# Side-chain replacements in a minibinder against a GNAT family N-acetyltransferase

A methionine sits among acidic side chains on a helix of the target, a GNAT family N-acetyltransferase. An 83-residue minibinder is modelled over this patch, with its tail reaching toward neighbouring strands. Nothing here was measured experimentally: structures and binding effects alike are computational predictions.

Target sequence: MKSIAIQTERLSMAQITHVDFDLFKRLQTEHEVIELCFDKPSDEDIQMRFDERLPTWCKGSEEWLCLVVSLKHTGEAVGVTGFKVSNGYAEVGYLLLPEFHGCGIGTESLEGLVKWAERDLDLNRFSAIVTKGNIGSERVLEKCGFVLTKVEKDAYQIGGQTFDDHIFHRG

Starting binder sequence: LKLSREEILELIERAIEEYLRNGGKSPSYAEWRARAYRRYGPPERILFRYAEYRGEEYYAVLWVDLEGEVHYVHVRPARREKA

In silico complex, binder last:
Amino acid sequence: MKSIAIQTERLSMAQITHVDFDLFKRLQTEHEVIELCFDKPSDEDIQMRFDERLPTWCKGSEEWLCLVVSLKHTGEAVGVTGFKVSNGYAEVGYLLLPEFHGCGIGTESLEGLVKWAERDLDLNRFSAIVTKGNIGSERVLEKCGFVLTKVEKDAYQIGGQTFDDHIFHRG
Amino acid sequence: LKLSREEILELIERAIEEYLRNGGKSPSYAEWRARAYRRYGPPERILFRYAEYRGEEYYAVLWVDLEGEVHYVHVRPARREKA
């Protein structure tokens, strides 16, 4: 089965492999990346999440699809994007290194992922869960045609503090 | 897999019940993998699942042996990954 690879104007996105552990760990532990997503995971949690993403993904998989996002012109890896299919929706998630925030990369990568999934997998229903206050992530979702559909009050804790979740959908 | 989706869920639920009976204690993920390998040999694959039990979310890891049997399940409270 062919590896998944997606091209956009500036980006190449391909399924994560063994060589990407340091990138993955940095994304899972960098304060500027995770402060409105989740608490810093333990080394064991990071390994479990990474191992979930390593097997070749295909339609019907219940594990996360995880693509490394890289700049075409330098080959530099800048983050990850992907989804998990559950209850009829592809729940998207993405993390970018702080150096690459605010450059349109979040929007470009998510749009590329969603259009590929629609075209090649016939997946037309997407969701996302965003912590209230994560304005950057909400803007990325809105630019990609997601709309806020539900607010779940007091849904999640980060740093011992309780936050609302904003639930977005596309399709 | 030799087990149905429903049978896999039952195994996960039993593992969660055991985890809770043990006061939320389990071997580390690395220890769990080492034990699974010694007892059941190399896996055909390892499955990752999210399951809800009594209003709480759990993350489960299942060892599938070369004959497609699931013998050993690791569970812990889930931590959601968000956009």
């Amino acid at each position: 089965m062919k590896s998944i690879a997606i091209q956009t104007e500036r980006l190449s996105m391909a399924q994560i492999t063994h060589v990407d552990f340091d990138l993955f760990k940095r994304l899972q532990t960098e304060h500027e990346v995770i402060e409105l997503c989740f608490d810093k995971p333990s080394d064991e949690d990071i390994q479990m999440r990474f191992d979930e993403r390593l097997p070749t993904w295909c339609k019907g998989s219940e594990e996360w699809l995880c693509l490394v996002v890289s700049l075409k012109h330098t080959g530099e890896a800048v983050g990850v994007t992907g989804f998990k299919v559950s209850n009829g929706y592809a729940e998207v998630g993405y993390l970018l290194l702080p150096e690459f925030h605010g450059c349109g990369i979040g929007t470009e990568s998510l749009e590329g992922l969603v259009k590929w999934a629609e075209r090649d997998l016939d997946l037309n229903r997407f969701s996302a869960i965003v912590t209230k206050g994560n304005i950057g992530s909400e803007r990325v979702l809105e630019k990609c045609g997601f709309v806020l559909t539900k607010v779940e009050k007091d849904a999640y804790q980060i740093g011992g503090q309780t936050f609302d979740d904003h639930i977005f959908h596309r399709g | 897999l030799k087990l149905s989706r429903e049978e896999i869920l039952e195994l996960i639920e039993r593992a969660i019940e055991e985890y809770l009976r043990n006061g939320g204690k389990s071997p580390s993920y690395a220890e769990w993998r080492a034990r699974a390998y010694r007892r059941y040999g190399p896996p055909e694959r390892i499955l990752f699942r999210y399951a809800e039990y009594r209003g709480e979310e759990y993350y489960a890891v299942l060892w599938v042996d070369l004959e497609g049997e699931v013998h050993y399940v690791h569970v812990r409270p889930a931590r959601r990954e968000k956009a």

The methionine is the target's Met48, flanked by Glu44, Asp45, Asp51 and Glu52. All replacements are in the binder, and each variant is compared with the baseline, the best design up to that point.

## R76K

Binder Arg76, on strand 3, forms a salt bridge with target Asp45 and rests against Met48. What does lysine do here?

Prediction: The variant comes out ahead and becomes the baseline. Lys76 keeps those contacts and also pairs with target Glu44, which probably explains the gain, although binder Ala83 leaves target Tyr94.

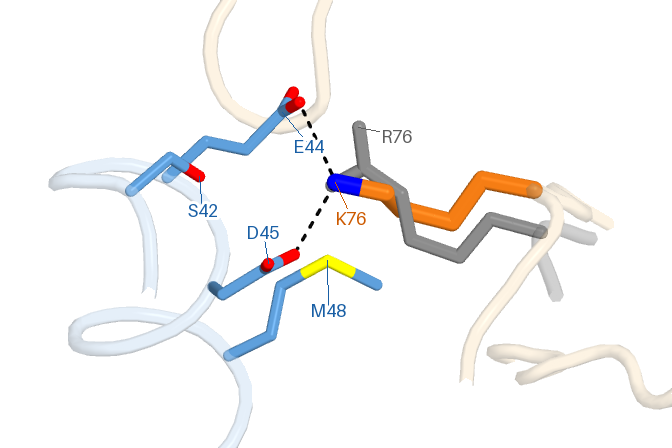
R76K, with the old side chain in gray, the new one in orange, and target Glu44, Asp45 and Met48 in blue. In every panel, a dashed line is a polar contact in that particular model; some don't hold up in repeat predictions, and the text doesn't count them.

## R54D

Binder Arg54 lies in a loop with no lasting target contact. Does reversing its charge matter?

Prediction: The effect is about neutral, and the baseline stays. Aspartate finds no steady partner either, which may be why charge matters little here.

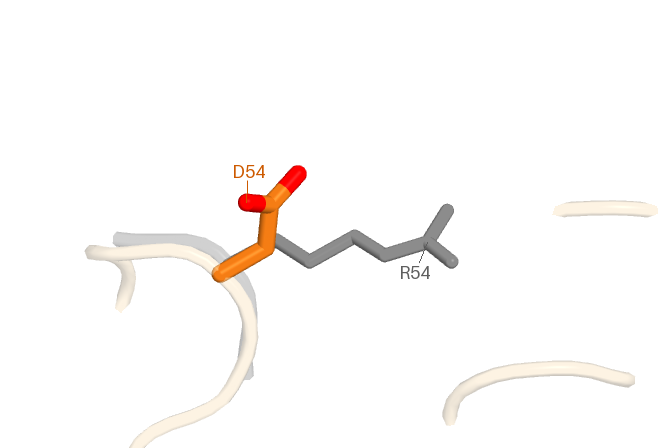
R54D, with no target residue near enough to draw.

## Y29R+E81K

Binder Tyr29, on helix 2, lies against target Glu44, Gln47 and Met48 and hydrogen-bonds to Asp51. Binder Glu81, in the tail, pairs with target Arg49 and Arg53. What if both become basic?

Prediction: The variant falls far behind, with no reliable placement on the target. Losing the ring's packing or putting lysine beside arginines could each be responsible.

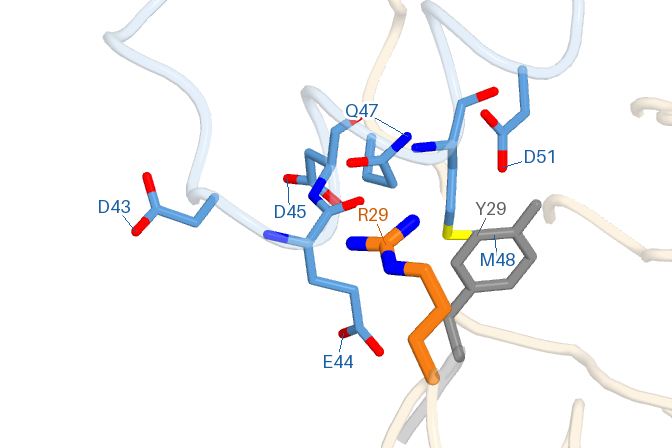
Y29R laid onto the earlier design's pose, near target Glu44, Gln47, Met48 and Asp51.

## Y50I

Binder Tyr50, on strand 1, only grazes target Glu52 and Lys84. How does isoleucine compare?

Prediction: The effect is strongly negative. Ile50 just brushes target Lys84, and so small a change in contacts does not explain so large a loss.

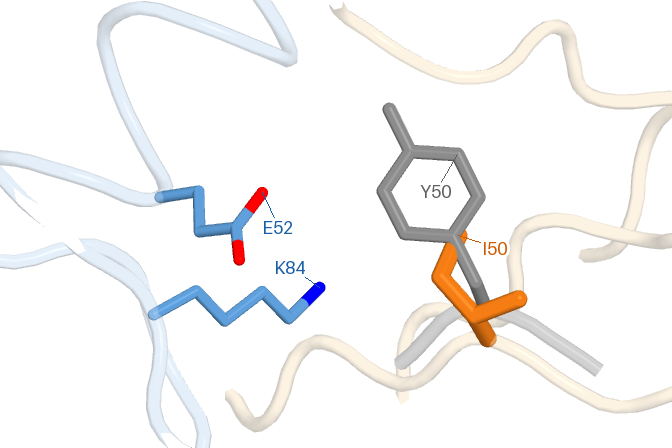
Y50I beside target Glu52 and Lys84.

## R33H

Binder Arg33, on helix 2, makes a salt bridge with target Asp51. What happens with histidine?

Prediction: The variant finishes about level and is not kept. His33 has no steady target contact, suggesting that the salt bridge contributes little.

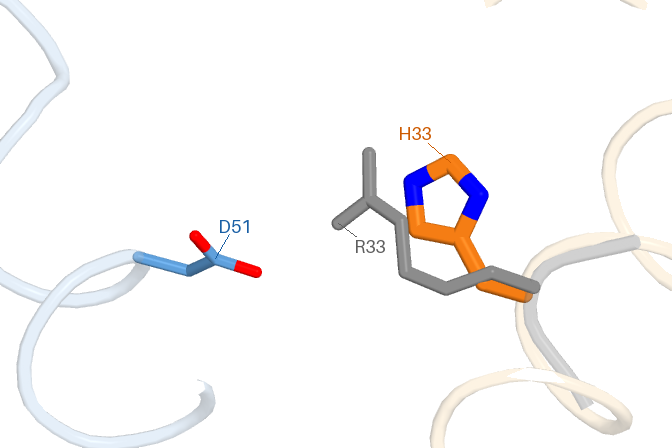
R33H near target Asp51.

## F48N

Binder Phe48, on strand 1, presses against target Asp51, Glu52 and Glu63, and its backbone hydrogen-bonds to Glu63. How does asparagine fare?

Prediction: It comes out far behind, and the binder's position becomes uncertain. A small polar amide probably cannot supply the broad packing surface of a ring.

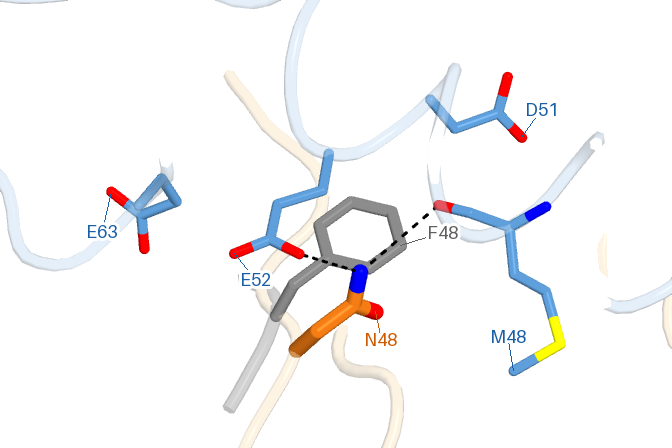
F48N among target Met48, Asp51, Glu52 and Glu63.

## Y29K

Binder Tyr29 spans the target helix from Glu44 to Asp51. What does lysine do beside these acids?

Prediction: The effect is heavily negative, and no dependable binding arrangement emerges. Complementary charge on a flexible chain seems a poor substitute for tyrosine's ring and hydroxyl.

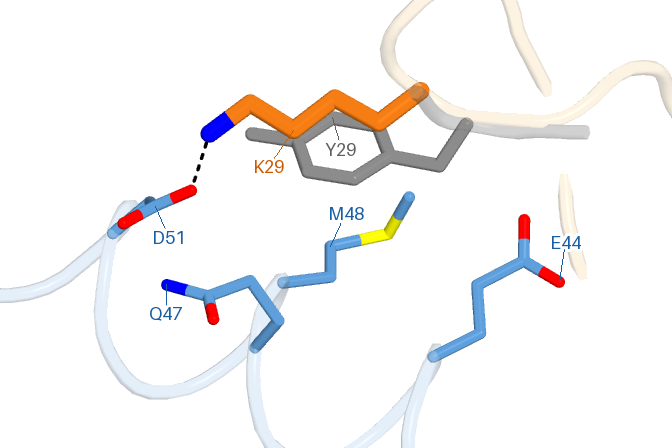
Y29K beside target Glu44, Gln47, Met48 and Asp51.

## R79K

Binder Arg79, in the tail, lightly touches target Arg49, Tyr156 and Gln157. What changes with lysine?

Prediction: The effect is positive, and R79K joins the baseline. Lys79 lies against target Tyr156 and hydrogen-bonds to the Gln157 backbone. Its slimmer tip may fit more easily, though these contacts do not persist in every model.

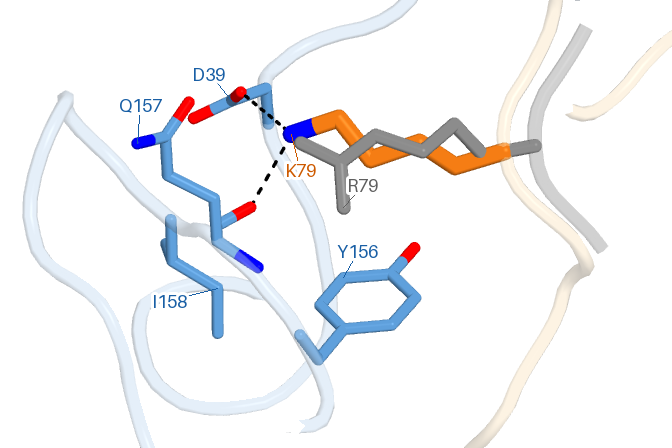
R79K near target Asp39, Tyr156 and Gln157.

## R33L+H74K

Binder Arg33 pairs with target Asp51, while binder His74, on strand 3, skims target Met48. What do leucine and lysine, respectively, bring?

Prediction: The pair comes out ahead, and both are carried forward. Leu33 has no steady target contact, but Lys74 bridges to target Glu44 and lies along Met48. Binder Glu57 also gains a salt bridge with target Lys84, and binder Val61 meets target Met48. Lysine's hydrocarbon stem and charged tip plausibly suit a methionine among acids, but neither replacement is tested alone.

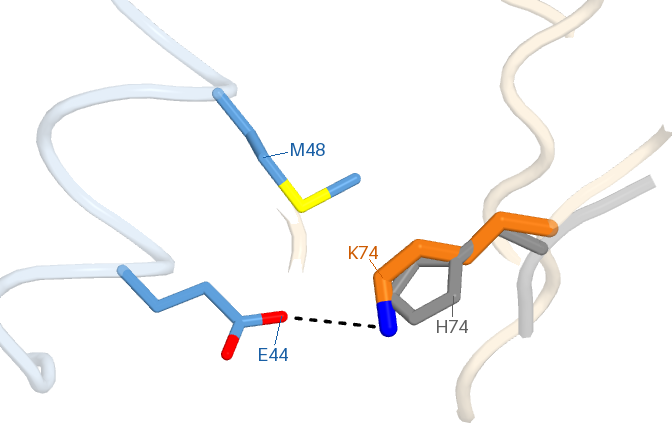
H74K beside target Glu44 and Met48.

## Y29H

Binder Tyr29 covers target Glu44, Gln47, Met48 and Asp51, hydrogen-bonding to the last. How does a smaller ring compare?

Prediction: Histidine lands far behind. It keeps the hydrogen bond but no longer packs against target Asp51, and binder Phe48 and Val61 lose touch with target Met48. The hydrogen bond apparently needs tyrosine's fuller packing alongside it.

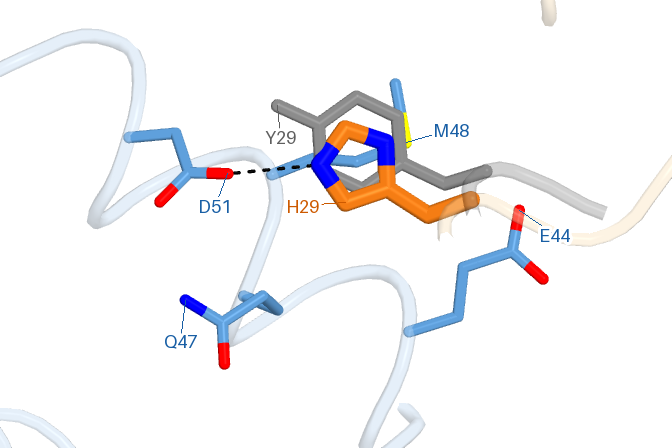
Y29H against target Glu44, Gln47, Met48 and Asp51.

## S28I+F48Q

Binder Ser28, in a loop, grazes target Glu44, and binder Phe48 now rests on target Met48, Asp51 and Glu52. What follows from isoleucine and glutamine at these positions?

Prediction: A large negative effect follows. The binder shifts, with Ile28 only brushing target Asp51 and Gln48 only brushing target Glu62, while binder Tyr29 loses its packing against target Glu44 and Gln47. F48N makes the missing ring a likely cause, though S28I may contribute.

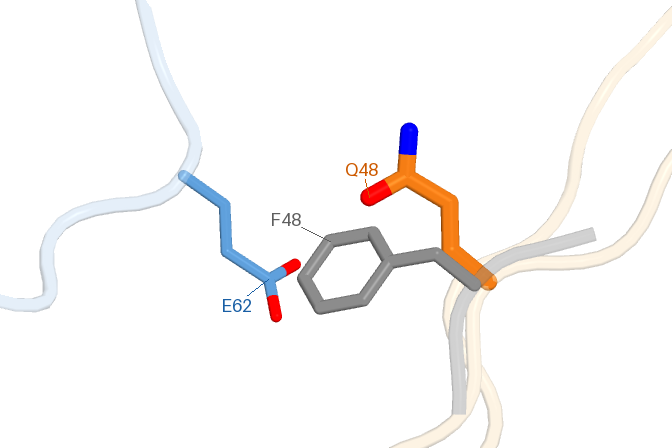
F48Q near target Glu62, with the old binder laid onto the new pose.

## K82A

Binder Lys82, in the tail, touches target Cys37, Phe38 and Leu95 and hydrogen-bonds to the Ile129 backbone. What if it is trimmed to alanine?

Prediction: Little changes, and the baseline keeps lysine. Ala82 sits against target Gly93 and Leu95 and bonds through its backbone to target Arg53, while binder Arg80 reaches target Phe38. The tail may compensate by rearranging.

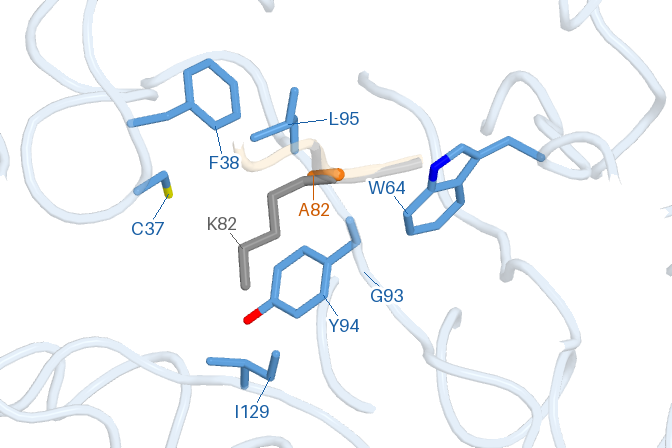
K82A among target Cys37, Phe38, Gly93, Leu95 and Ile129.

## Y29M

Binder Tyr29 both packs along the target helix and hydrogen-bonds to its Asp51. How does methionine do there?

Prediction: The variant comes out far behind. Met29 touches target Glu44 and Met48 but not Gln47 or Asp51, and binder Phe48 loses contacts too. Hydrophobic character alone appears insufficient.

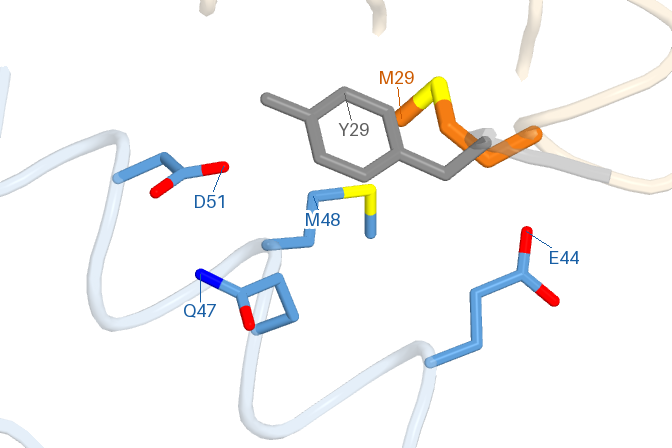
Y29M near target Glu44, Gln47, Met48 and Asp51.

## F48Y

Binder Phe48 lays its ring over target Met48, Asp51 and Glu52. Does an added hydroxyl make a difference?

Prediction: The result is roughly a tie, so phenylalanine stays. Tyr48 packs against target Asp51, Glu52 and Glu63 and retains the backbone hydrogen bond to Glu63. The shared aromatic ring is probably what counts.

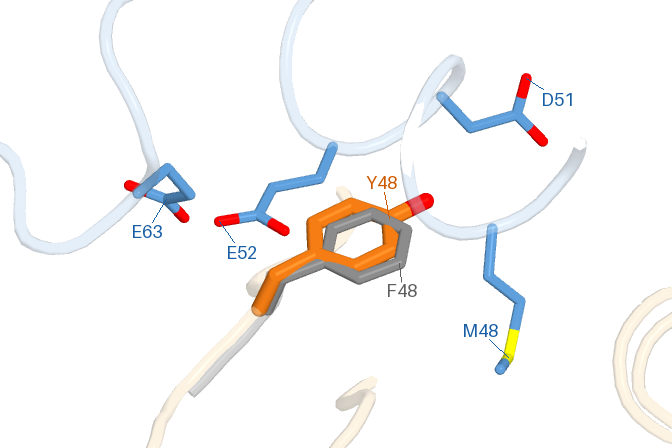
F48Y beside target Met48, Asp51, Glu52 and Glu63.

## R49N+A83N

Binder Arg49, on strand 1, forms salt bridges with target Glu62 and Glu63. The binder's terminal Ala83 nestles against target Val80 and Thr81. What if both become asparagine?

Prediction: The effect is sharply negative. Asn49 has no steady target partner, Asn83 meets target Gly93, and binder Tyr50 loses target Glu52 and Lys84. Lost charge pairing or extra bulk at the terminus could be the cause; this variant cannot separate them.

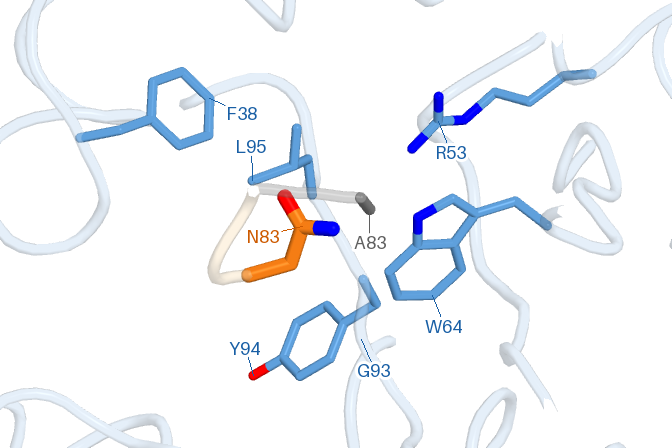
A83N near target Arg53, Trp64 and Gly93, with the old binder laid onto the new pose.

## Y50L

In this baseline, binder Tyr50 hydrogen-bonds to target Glu52 and lies against it, Trp64 and Lys84. What does leucine do?

Prediction: It comes out behind. Leu50 only skims target Lys84, and binder Glu57 loses its salt bridge to that residue. Like isoleucine, leucine lacks the reach and hydroxyl that this spot seems to favor.

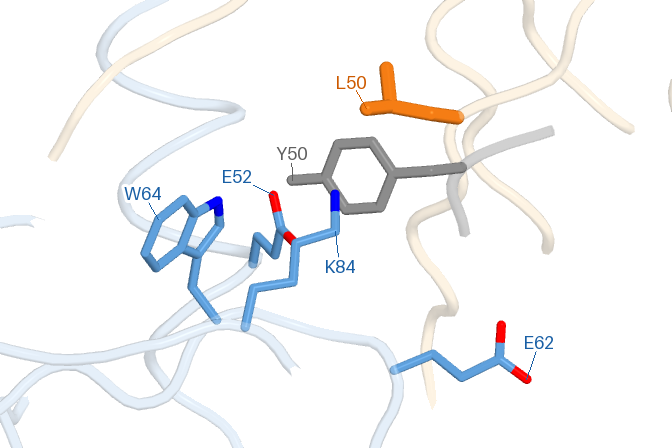
Y50L among target Glu52, Trp64 and Lys84.

## K76R

Binder Lys76 pairs with target Glu44 and Asp45 and touches Met48. What happens when arginine returns?

Prediction: The variant runs about even, and lysine remains. Arg76 keeps the bridge to target Asp45 but sits near the like charge of target Arg49. Lysine's earlier advantage may have faded because binder Lys74 now also engages target Glu44.

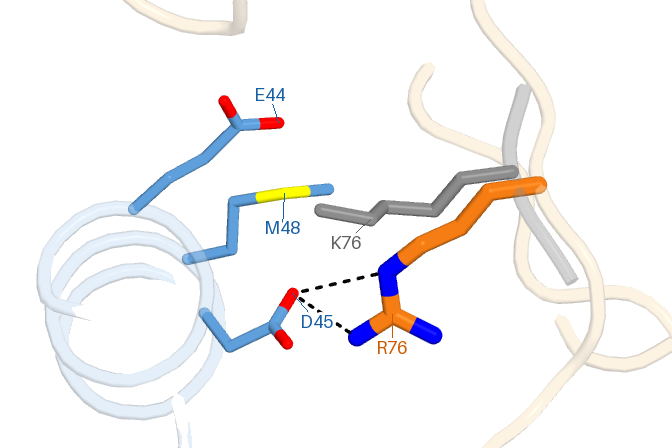
K76R beside target Glu44, Asp45 and Met48.

## Y29M+Y50R

Binder Tyr29 and Tyr50 pack against and hydrogen-bond to target Asp51 and Glu52, respectively. How do methionine and arginine fare in their places?

Prediction: The variant falls far behind and cannot be placed on the target with confidence. Y29M alone already carries a large predicted cost, so the part played by Y50R is unclear.

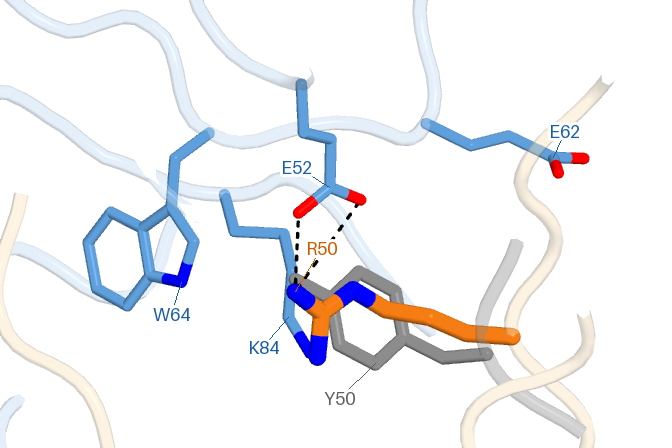
Y50R near target Glu52, Glu62, Trp64 and Lys84.

## R33L+H74K+R76K+R79K

The best design overall carries these replacements. It comes out far ahead of the start in the prediction, and its interface is modelled with confidence.

Final binder sequence: LKLSREEILELIERAIEEYLRNGGKSPSYAEWLARAYRRYGPPERILFRYAEYRGEEYYAVLWVDLEGEVHYVKVKPAKREKA

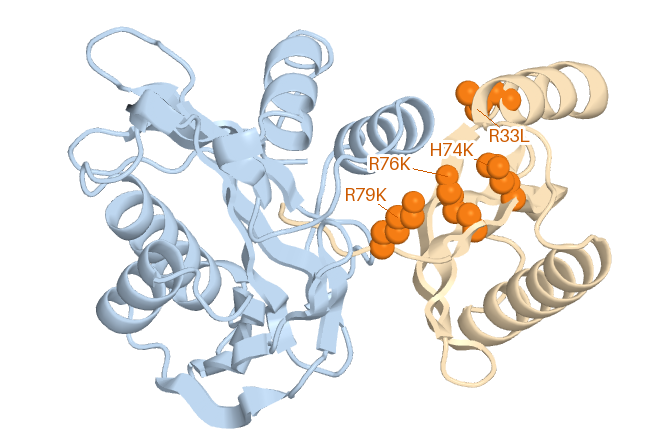
The final complex, with the target in pale blue, the binder in pale orange and side chains that differ from the start as orange spheres.

What does this target want from a binder?

The predictions favor aromatic rings along the target helix that bears Met48. Binder position 29 does best with tyrosine, which packs broadly and hydrogen-bonds to target Asp51. Binder position 48 takes phenylalanine or tyrosine, and position 50 favors tyrosine, facing target Glu52, Trp64 and Lys84. Binder Tyr59 and Val61 also cover target Met48, but are never varied.

Around the rings, the predictions favor basic side chains near the target's acids. Lysines at binder positions 74, 76 and 79 face target Glu44 or Asp45 in the final model, and binder Arg49 faces target Glu62 and Glu63, though the evidence for positions 49 and 74 comes from paired replacements. Binder positions 33, 54 and 82 tolerate the changes tried.

The main thing to avoid is trading the interface tyrosines or phenylalanine for smaller, aliphatic or charged side chains. Even on this acidic surface, a positive charge in place of binder Tyr29 is predicted to weaken binding greatly.